# Fitting a minibinder to a strand and a helix of a KEOPS subunit

The edge of a β-sheet and the face of a helix ask for different chemistry. An exposed strand offers backbone amides and carbonyls that need hydrogen-bond partners in register. A helix offers mainly side chains, here a mixture of hydrophobic and charged ones. This site, on a KEOPS complex subunit from Pyrodictiaceae, presents both to a minibinder of 64 residues.

Target sequence: MVNSLLARIKVAVRVKGLNEKALAIVEALKPDDKTAPSWLHVVERIEGGDLVLEVEAPLERLGSVRNTVNEILEFLYASLKTIEAIGRESEKKQ

Starting binder sequence: HNIIRIEPVVTVMLGKYEVEVTQVAVVPDSPEPIKAVLDAFSNRSEKAKELSKKFKEEEEAAAQ

Folding the sequences together gives this model.
Amino acid sequence: MVNSLLARIKVAVRVKGLNEKALAIVEALKPDDKTAPSWLHVVERIEGGDLVLEVEAPLERLGSVRNTVNEILEFLYASLKTIEAIGRESEKKQ
Amino acid sequence: HNIIRIEPVVTVMLGKYEVEVTQVAVVPDSPEPIKAVLDAFSNRSEKAKELSKKFKEEEEAAAQ
Repeated sequence: MVNSLLARIKVAVRVKGLNEKALAIVEALKPDDKTAPSWLHVVERIEGGDLVLEVEAPLERLGSVRNTVNEILEFLYASLKTIEAIGRESEKKQ
Repeated sequence: HNIIRIEPVVTVMLGKYEVEVTQVAVVPDSPEPIKAVLDAFSNRSEKAKELSKKFKEEEEAAAQ
């Protein structure tokens, strides 16, 4: 185990152009941040209408980072499907 | 010894939203940790592409 303090992994997922919808997604994720292990850093932020989700950990936790990011991607998939479905109903405006 | 930085970027579409996945690792410059990281990055890139394809297939089915 050489230089594990220097060996790190970070994954950032940026969803462009969410604008006002980004806040709802961030609020849905915030409670889960409190249960994360101390070595896992999960950050949610909004940058100019983009949603940015970052996961960072030491390299030896690579499997945990992989699982966390895959869960985030599944969450984003479901959330974006819901947002698009709502938008289609609004465009029909009956 | 040496430490290297690996930083691939994958961009996919989930519906009308562009999703950019940036994966960064700082690893020892030796074959085993490099391979482990590249395998994990490929797995996450594959996941993003899988979801993008699934989203498109569902949109096409709904349009039919």

Every structure and outcome described here is computed, and none is measured.

In the starting model, the binder's third strand pairs with the target's backbone from Arg8 to Lys16, while its helix lies along a helical stretch of the target from Leu62 to Glu84. Each new design is made from the best design so far and compared with it.

## Val19→Gln

Binder Val19, in the third strand, rests against target Val15. Replacing it with glutamine is predicted to be severely damaging, and the starting design is kept.

The variant cannot be placed reliably on the target, so its contacts are unknown. Valine is compact, nonpolar and well suited to a strand, and a longer, polar side chain plausibly fits this hydrophobic spot poorly.

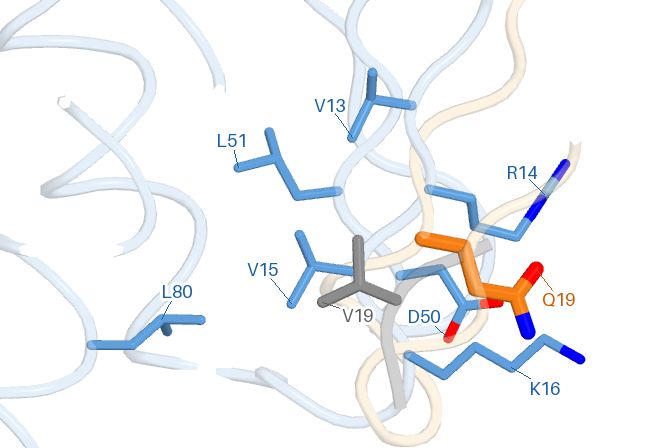
Val19→Gln laid onto the earlier design's pose near target Val13, Val15 and Leu80, with the old side chain gray, the new one orange and target residues blue. These views use one predicted model apiece and draw its polar contacts as dashes; the text goes by what most predictions agree on, which may be fewer bonds.

## Gly15→His

Gly15 lies in the binder loop leading into the third strand and has no lasting contact with the target. With histidine here, the design underperforms in silico by a wide margin and is set aside.

His15 touches and hydrogen-bonds to target Glu84, which also gains a bond from binder Tyr17, while binder Asn43 loses its bond to target Asn70. These contacts do not readily explain so large a drop. The loop may need a backbone conformation that glycine adopts more easily than histidine.

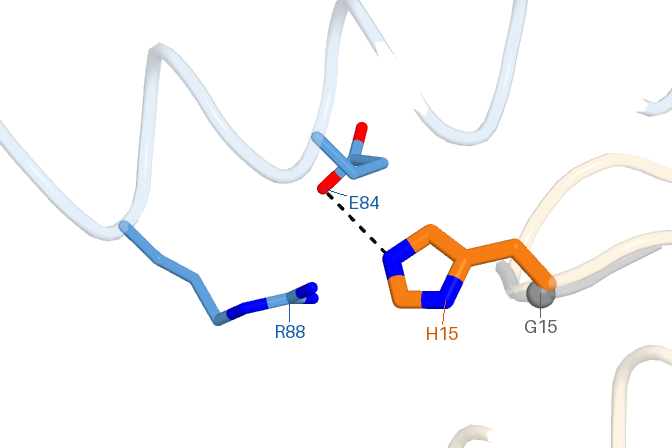
Gly15→His beside target Glu84 and Arg88.

## Val10→Met

Val10, in the binder's second strand, makes no consistent contact with the target. Methionine in its place is expected to enhance affinity, and this becomes the best design so far.

Met10 does not engage the target either, but other contacts shift. Binder Glu18 gains a salt bridge to target Lys16, and binder Gln23 meets target Ile9. Binder Ile3, Phe41 and Arg44 lose touch with target Leu6, Ile9 and Arg66, respectively. The benefit is probably indirect, perhaps through internal packing that adjusts how the third strand sits.

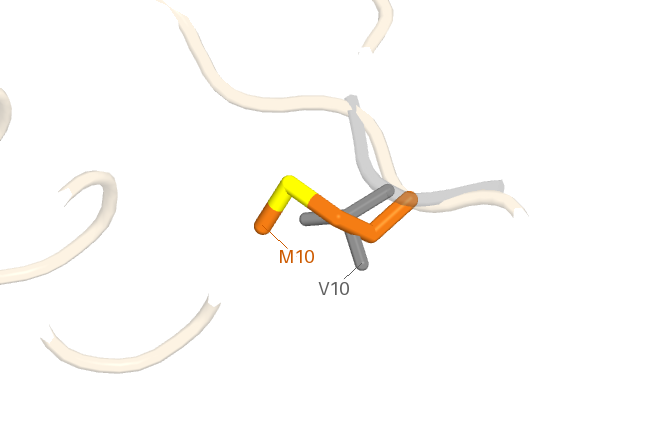
Val10→Met, with no target residue near enough to draw.

## Val27→Ala

Binder Val27, far along the third strand, leans on Leu59 in a target loop. Trimming it to alanine is predicted to destabilize the complex greatly, so valine stays.

Ala27 has no persistent target contact. Binder Glu18, Val21 and Gln23 also lose interactions, although the binder helix picks up some packing. Valine may anchor this end of the strand, with consequences well beyond its own hydrophobic contact.

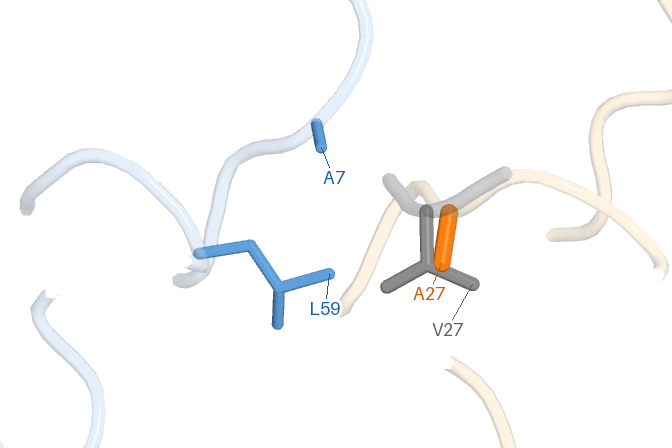
Val27→Ala with target Ala7 and Leu59.

## Val9→Thr

Val9 is a second-strand binder residue without a regular partner on the target. The threonine design is inferior by the score and is dropped.

Thr9 also stays clear of the target, and the contacts offer no explanation. Threonine has nearly valine's shape but swaps a methyl for a hydroxyl, which could weaken hydrophobic packing within the binder.

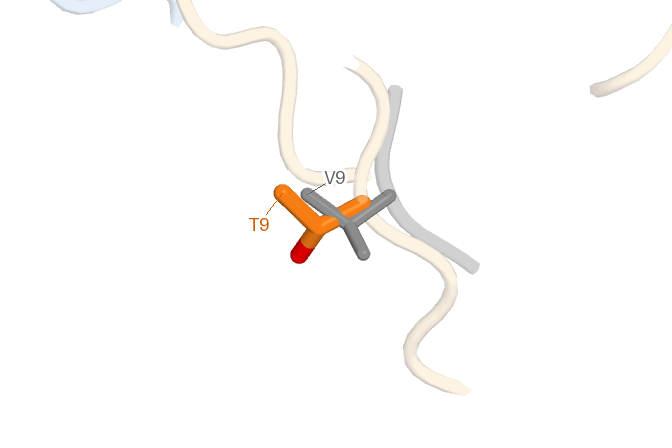
Val9→Thr, with no target residue within drawing range.

## Arg44→Ile

From the binder helix, Arg44 lies against target Val11 and Val69. Isoleucine at this position outperforms it in silico, and the edit joins Met10 in the best design so far.

Ile44 keeps both valine contacts and adds target Arg66, while binder Lys47 regains contact with target Leu73. The two valines form a nonpolar patch where the target's strand and helix meet. Isoleucine probably covers it without the cost of partly burying a charge near another arginine.

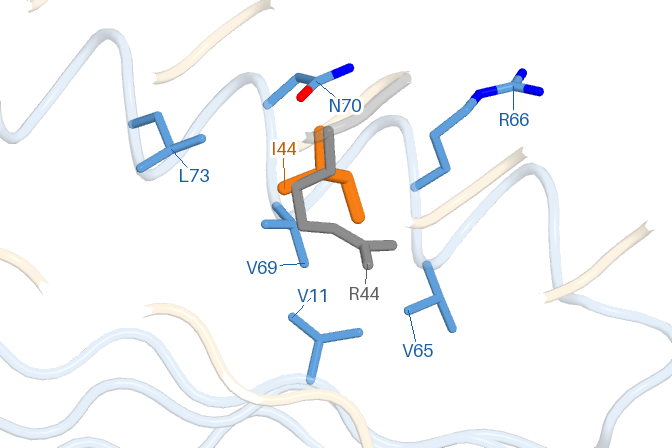
Arg44→Ile among target Val11, Arg66, Val69 and Leu73.

## Ala25→Val

Ala25, in the binder's third strand, only grazes target Arg8 and Ile9. Valine is expected to leave affinity about the same and is not adopted.

Val25 settles against target Ile9, but binder Val26 loses its backbone hydrogen bond to target Arg8, and binder Ile44 parts from target Val11. The added bulk seems to trade existing interactions for a new one.

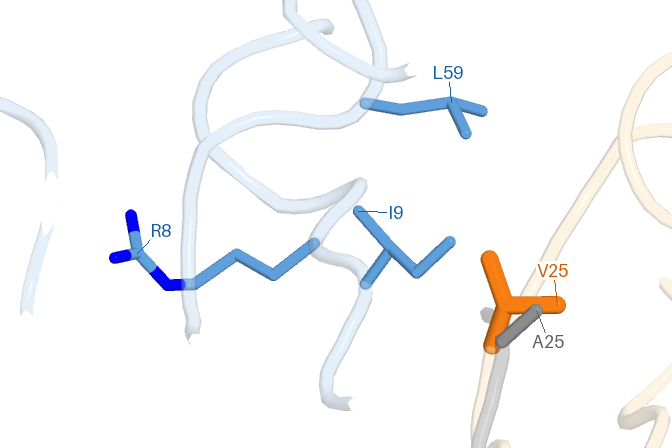
Ala25→Val near target Arg8, Ile9 and Leu59.

## Phe55→Trp

Phe55, on the binder helix, sits among target Tyr77, Leu80, Lys81 and Glu84. Tryptophan is predicted to be tolerated, without clear benefit, and phenylalanine remains.

Trp55 keeps those neighbors and adds a backbone-involving hydrogen bond with target Tyr77. Binder Lys16 and Tyr17 gain polar contacts with target Glu84. Either ring apparently covers the patch adequately, and new polar bonds may do little more than replace bonds to water.

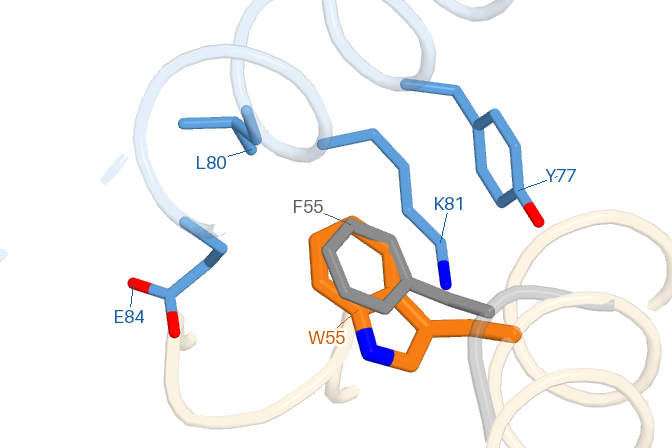
Phe55→Trp with target Tyr77, Leu80, Lys81 and Glu84.

## Lys16→Tyr

The binder's Lys16, a loop residue, just brushes target Glu84. A tyrosine here performs about equally in silico, and lysine is retained.

Tyr16 finds no steady partner. Binder His1 gains a hydrogen bond with target Asn3, while binder Glu18 loses its salt bridge to the target's Lys16. That bridge therefore appears dispensable in this setting.

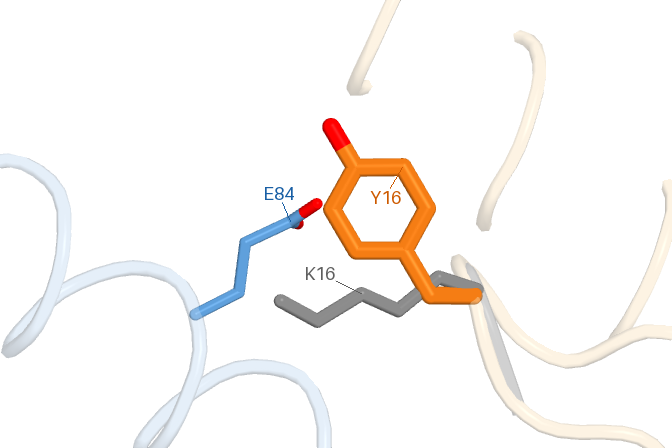
Binder Lys16→Tyr beside target Glu84.

## Val19→Tyr

This edit puts an aromatic ring at binder Val19, the third-strand neighbor of target Val15. It is expected to reduce affinity sharply and is discarded.

Tyr19 reaches target Leu73, Leu76 and Leu80 as well as Val15, and some contacts appear elsewhere. However, binder Tyr17, Gln23 and Ile44 lose their packing against the target strand. Glutamine and tyrosine are both larger than valine and carry polar groups, which suggests that this space suits a compact, nonpolar residue. Touching more of the target need not mean fitting it better.

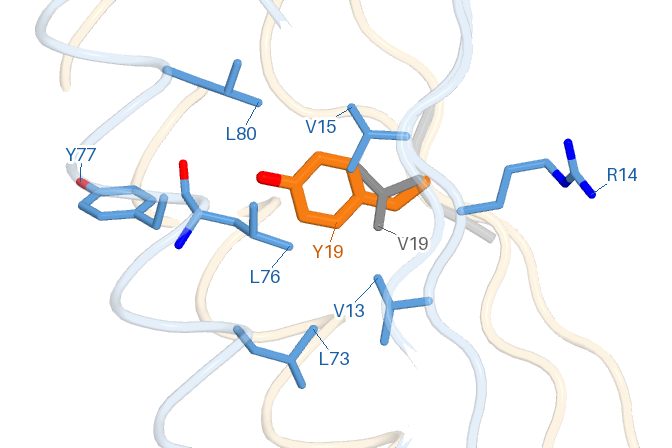
Val19→Tyr among target Val15, Leu73, Leu76 and Leu80.

## Val24→Asn

Binder Val24, in the third strand, shares a backbone hydrogen bond with target Lys10. Asparagine leaves the design about level by the score and is not carried forward.

Asn24 makes the same bond. Because the interaction uses main-chain atoms, it can plausibly survive a change in side-chain polarity.

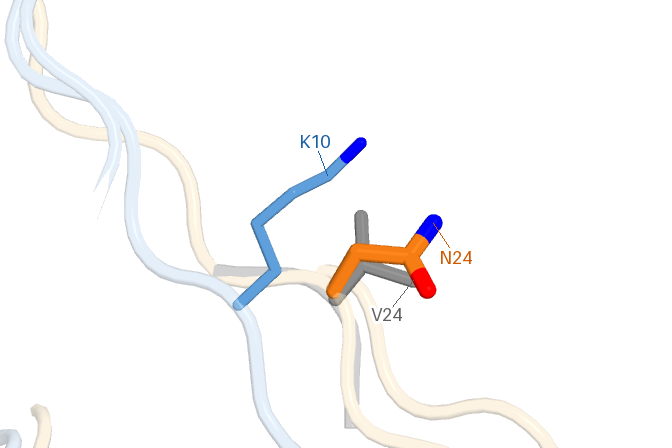
Val24→Asn next to target Lys10.

## Val26→Ala

Two residues along, binder Val26 pairs with the backbone of target Arg8. Shortening it to alanine is predicted neither to stabilize nor to destabilize the complex appreciably, and valine is kept.

The hydrogen bond persists with Ala26. Side chains alternate between the faces of a strand, which may explain the contrast with binder position 27, where the same truncation removes packing against the target.

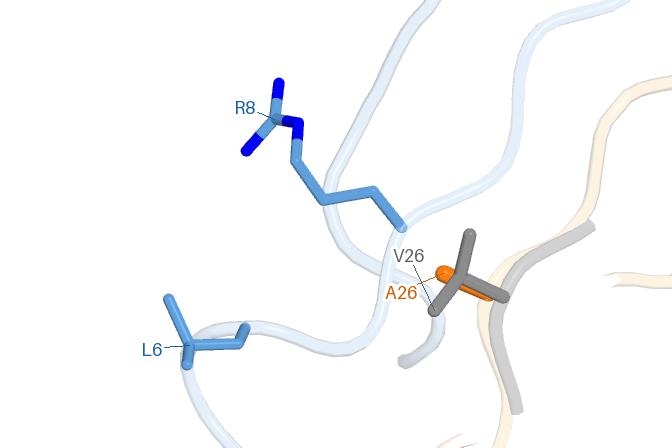
Val26→Ala with target Leu6 and Arg8.

## Ala40→Gly

Ala40, in the binder helix, touches target Leu62. Removing its methyl group is predicted to be tolerated, leaving the best design so far unchanged.

Gly40 makes only glancing contact with target Arg66, and binder Val37 also loses hold of target Leu62. Packing on this leucine seems to contribute little.

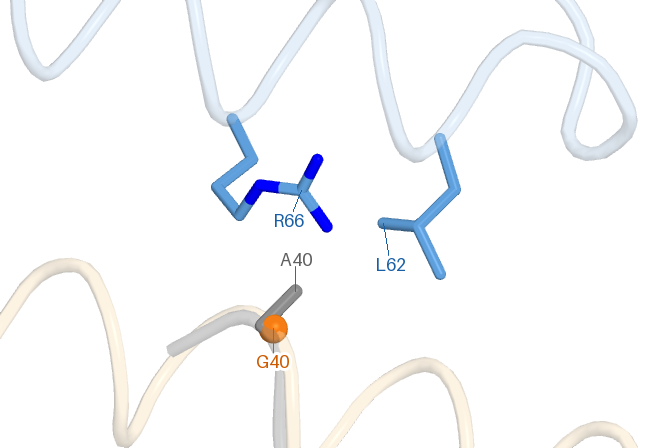
Ala40→Gly near target Leu62 and Arg66.

## Glu59→Asp

Late in the binder helix, Glu59 sits near target Glu84, another negative charge. Aspartate makes little difference to expected affinity and is not taken up.

Asp59 forms salt bridges with target Lys81 and Arg88 but remains close to Glu84. Lingering repulsion and competition from water may limit what the bridges are worth.

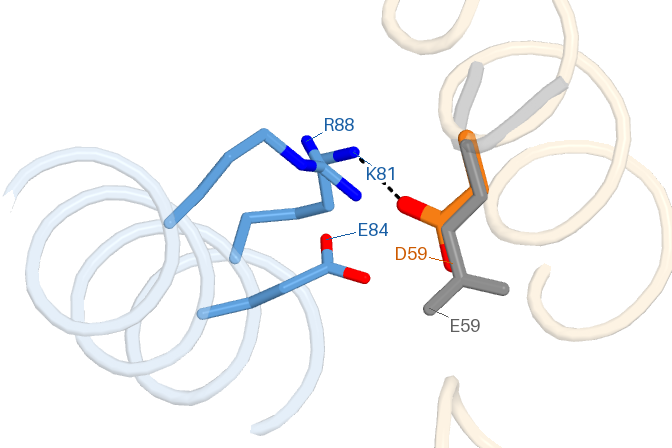
Glu59→Asp with target Lys81, Glu84 and Arg88.

## Val24→Phe

Binder Val24, the backbone partner of target Lys10, now becomes phenylalanine. The two designs perform alike in silico, so valine stays.

Phe24 preserves the hydrogen bond and adds packing against that lysine. With valine, asparagine and phenylalanine all comparable, the backbone is probably what counts here.

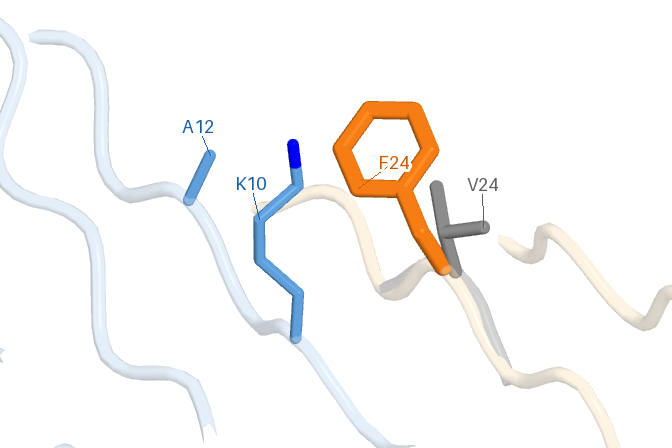
Val24→Phe beside target Lys10 and Ala12.

## Thr22→Ile

Thr22, midway along the binder's third strand, bonds to target Ala12 through the main chain. Isoleucine is predicted to be neutral, and threonine is retained.

Ile22 keeps the bond and adds no contact. Both residues branch at the β-carbon and suit strands, and the hydroxyl appears unnecessary.

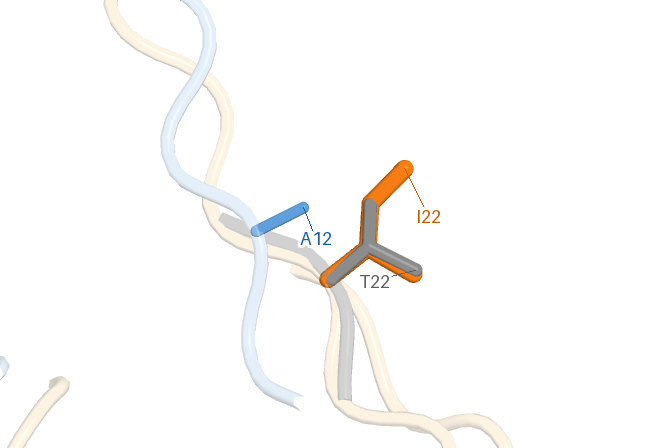
Thr22→Ile next to target Ala12.

## Val26→Ile

This edit enlarges binder Val26, whose backbone pairs with target Arg8. The design is neither clearly superior nor inferior by the score and is not adopted.

Ile26 holds the same hydrogen bond. Taken with the alanine design, this suggests that modest changes in size matter little at this position.

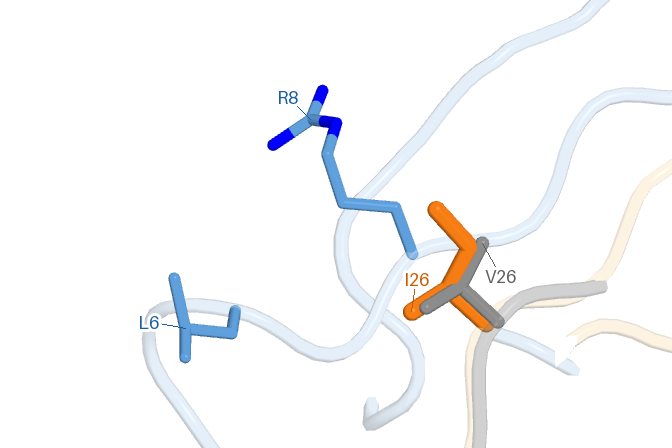
Val26→Ile with target Leu6 and Arg8.

## Val21→Ile

Binder Val21, in the third strand, lightly touches target Val11, Ala12 and Val13. Isoleucine is predicted to be tolerated but not advantageous, and valine remains.

Ile21 makes firmer contact with target Val13 and reaches Leu73. There seems to be room for the extra carbon, though the contacts do not show why filling it brings no gain.

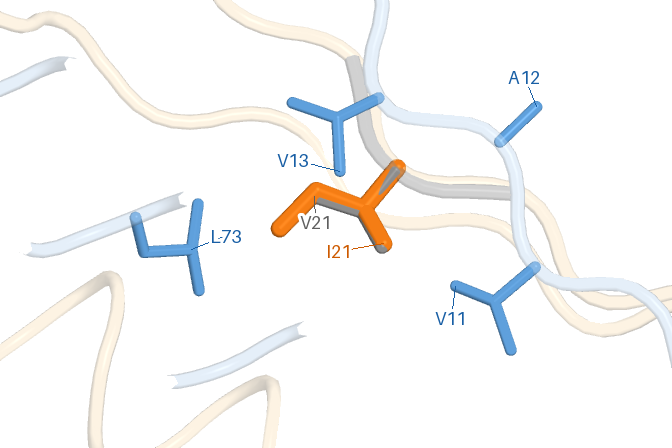
Val21→Ile among target Val11, Ala12, Val13 and Leu73.

## What this target wants from a binder

The best design overall is Val10→Met + Arg44→Ile. It far outperforms the starting design in silico, and its interface is predicted with confidence.

Final binder sequence: HNIIRIEPVMTVMLGKYEVEVTQVAVVPDSPEPIKAVLDAFSNISEKAKELSKKFKEEEEAAAQ

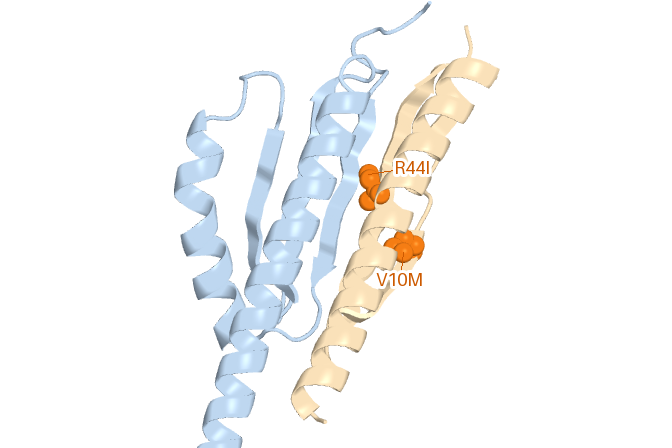
The whole final complex, with the target pale blue, the binder pale orange and the side chains from Val10→Met + Arg44→Ile as orange spheres.

The predictions favor a paired strand in which binder positions 18, 20, 22, 24 and 26 bond to the backbone of target Lys16, Arg14, Ala12, Lys10 and Arg8. Positions 22, 24 and 26 accept every replacement tried. The strand's other face is more selective: it favors a compact hydrophobic residue at 19, against target Val15, and more nonpolar bulk than alanine at 27, against target Leu59. Valine serves at both.

On the binder helix, the models prefer isoleucine to arginine at 44, over target Val11 and Val69, and accept either phenylalanine or tryptophan at 55. Binder Leu14, Tyr17 and Leu51 supply further packing, and binder Lys47 and Glu58 form salt bridges with target Glu74 and Lys81, although no edit tests these five positions directly. Away from direct contact, the preferred binder residues are valine at 9, methionine at 10 and glycine at 15.

The predictions argue against large or polar residues at binder position 19, truncation at 27, a hydroxyl at 9 and histidine in place of the loop glycine. They also give little reward for extra contacts alone, favoring side chains that match the target's nonpolar patches while preserving the packing around them.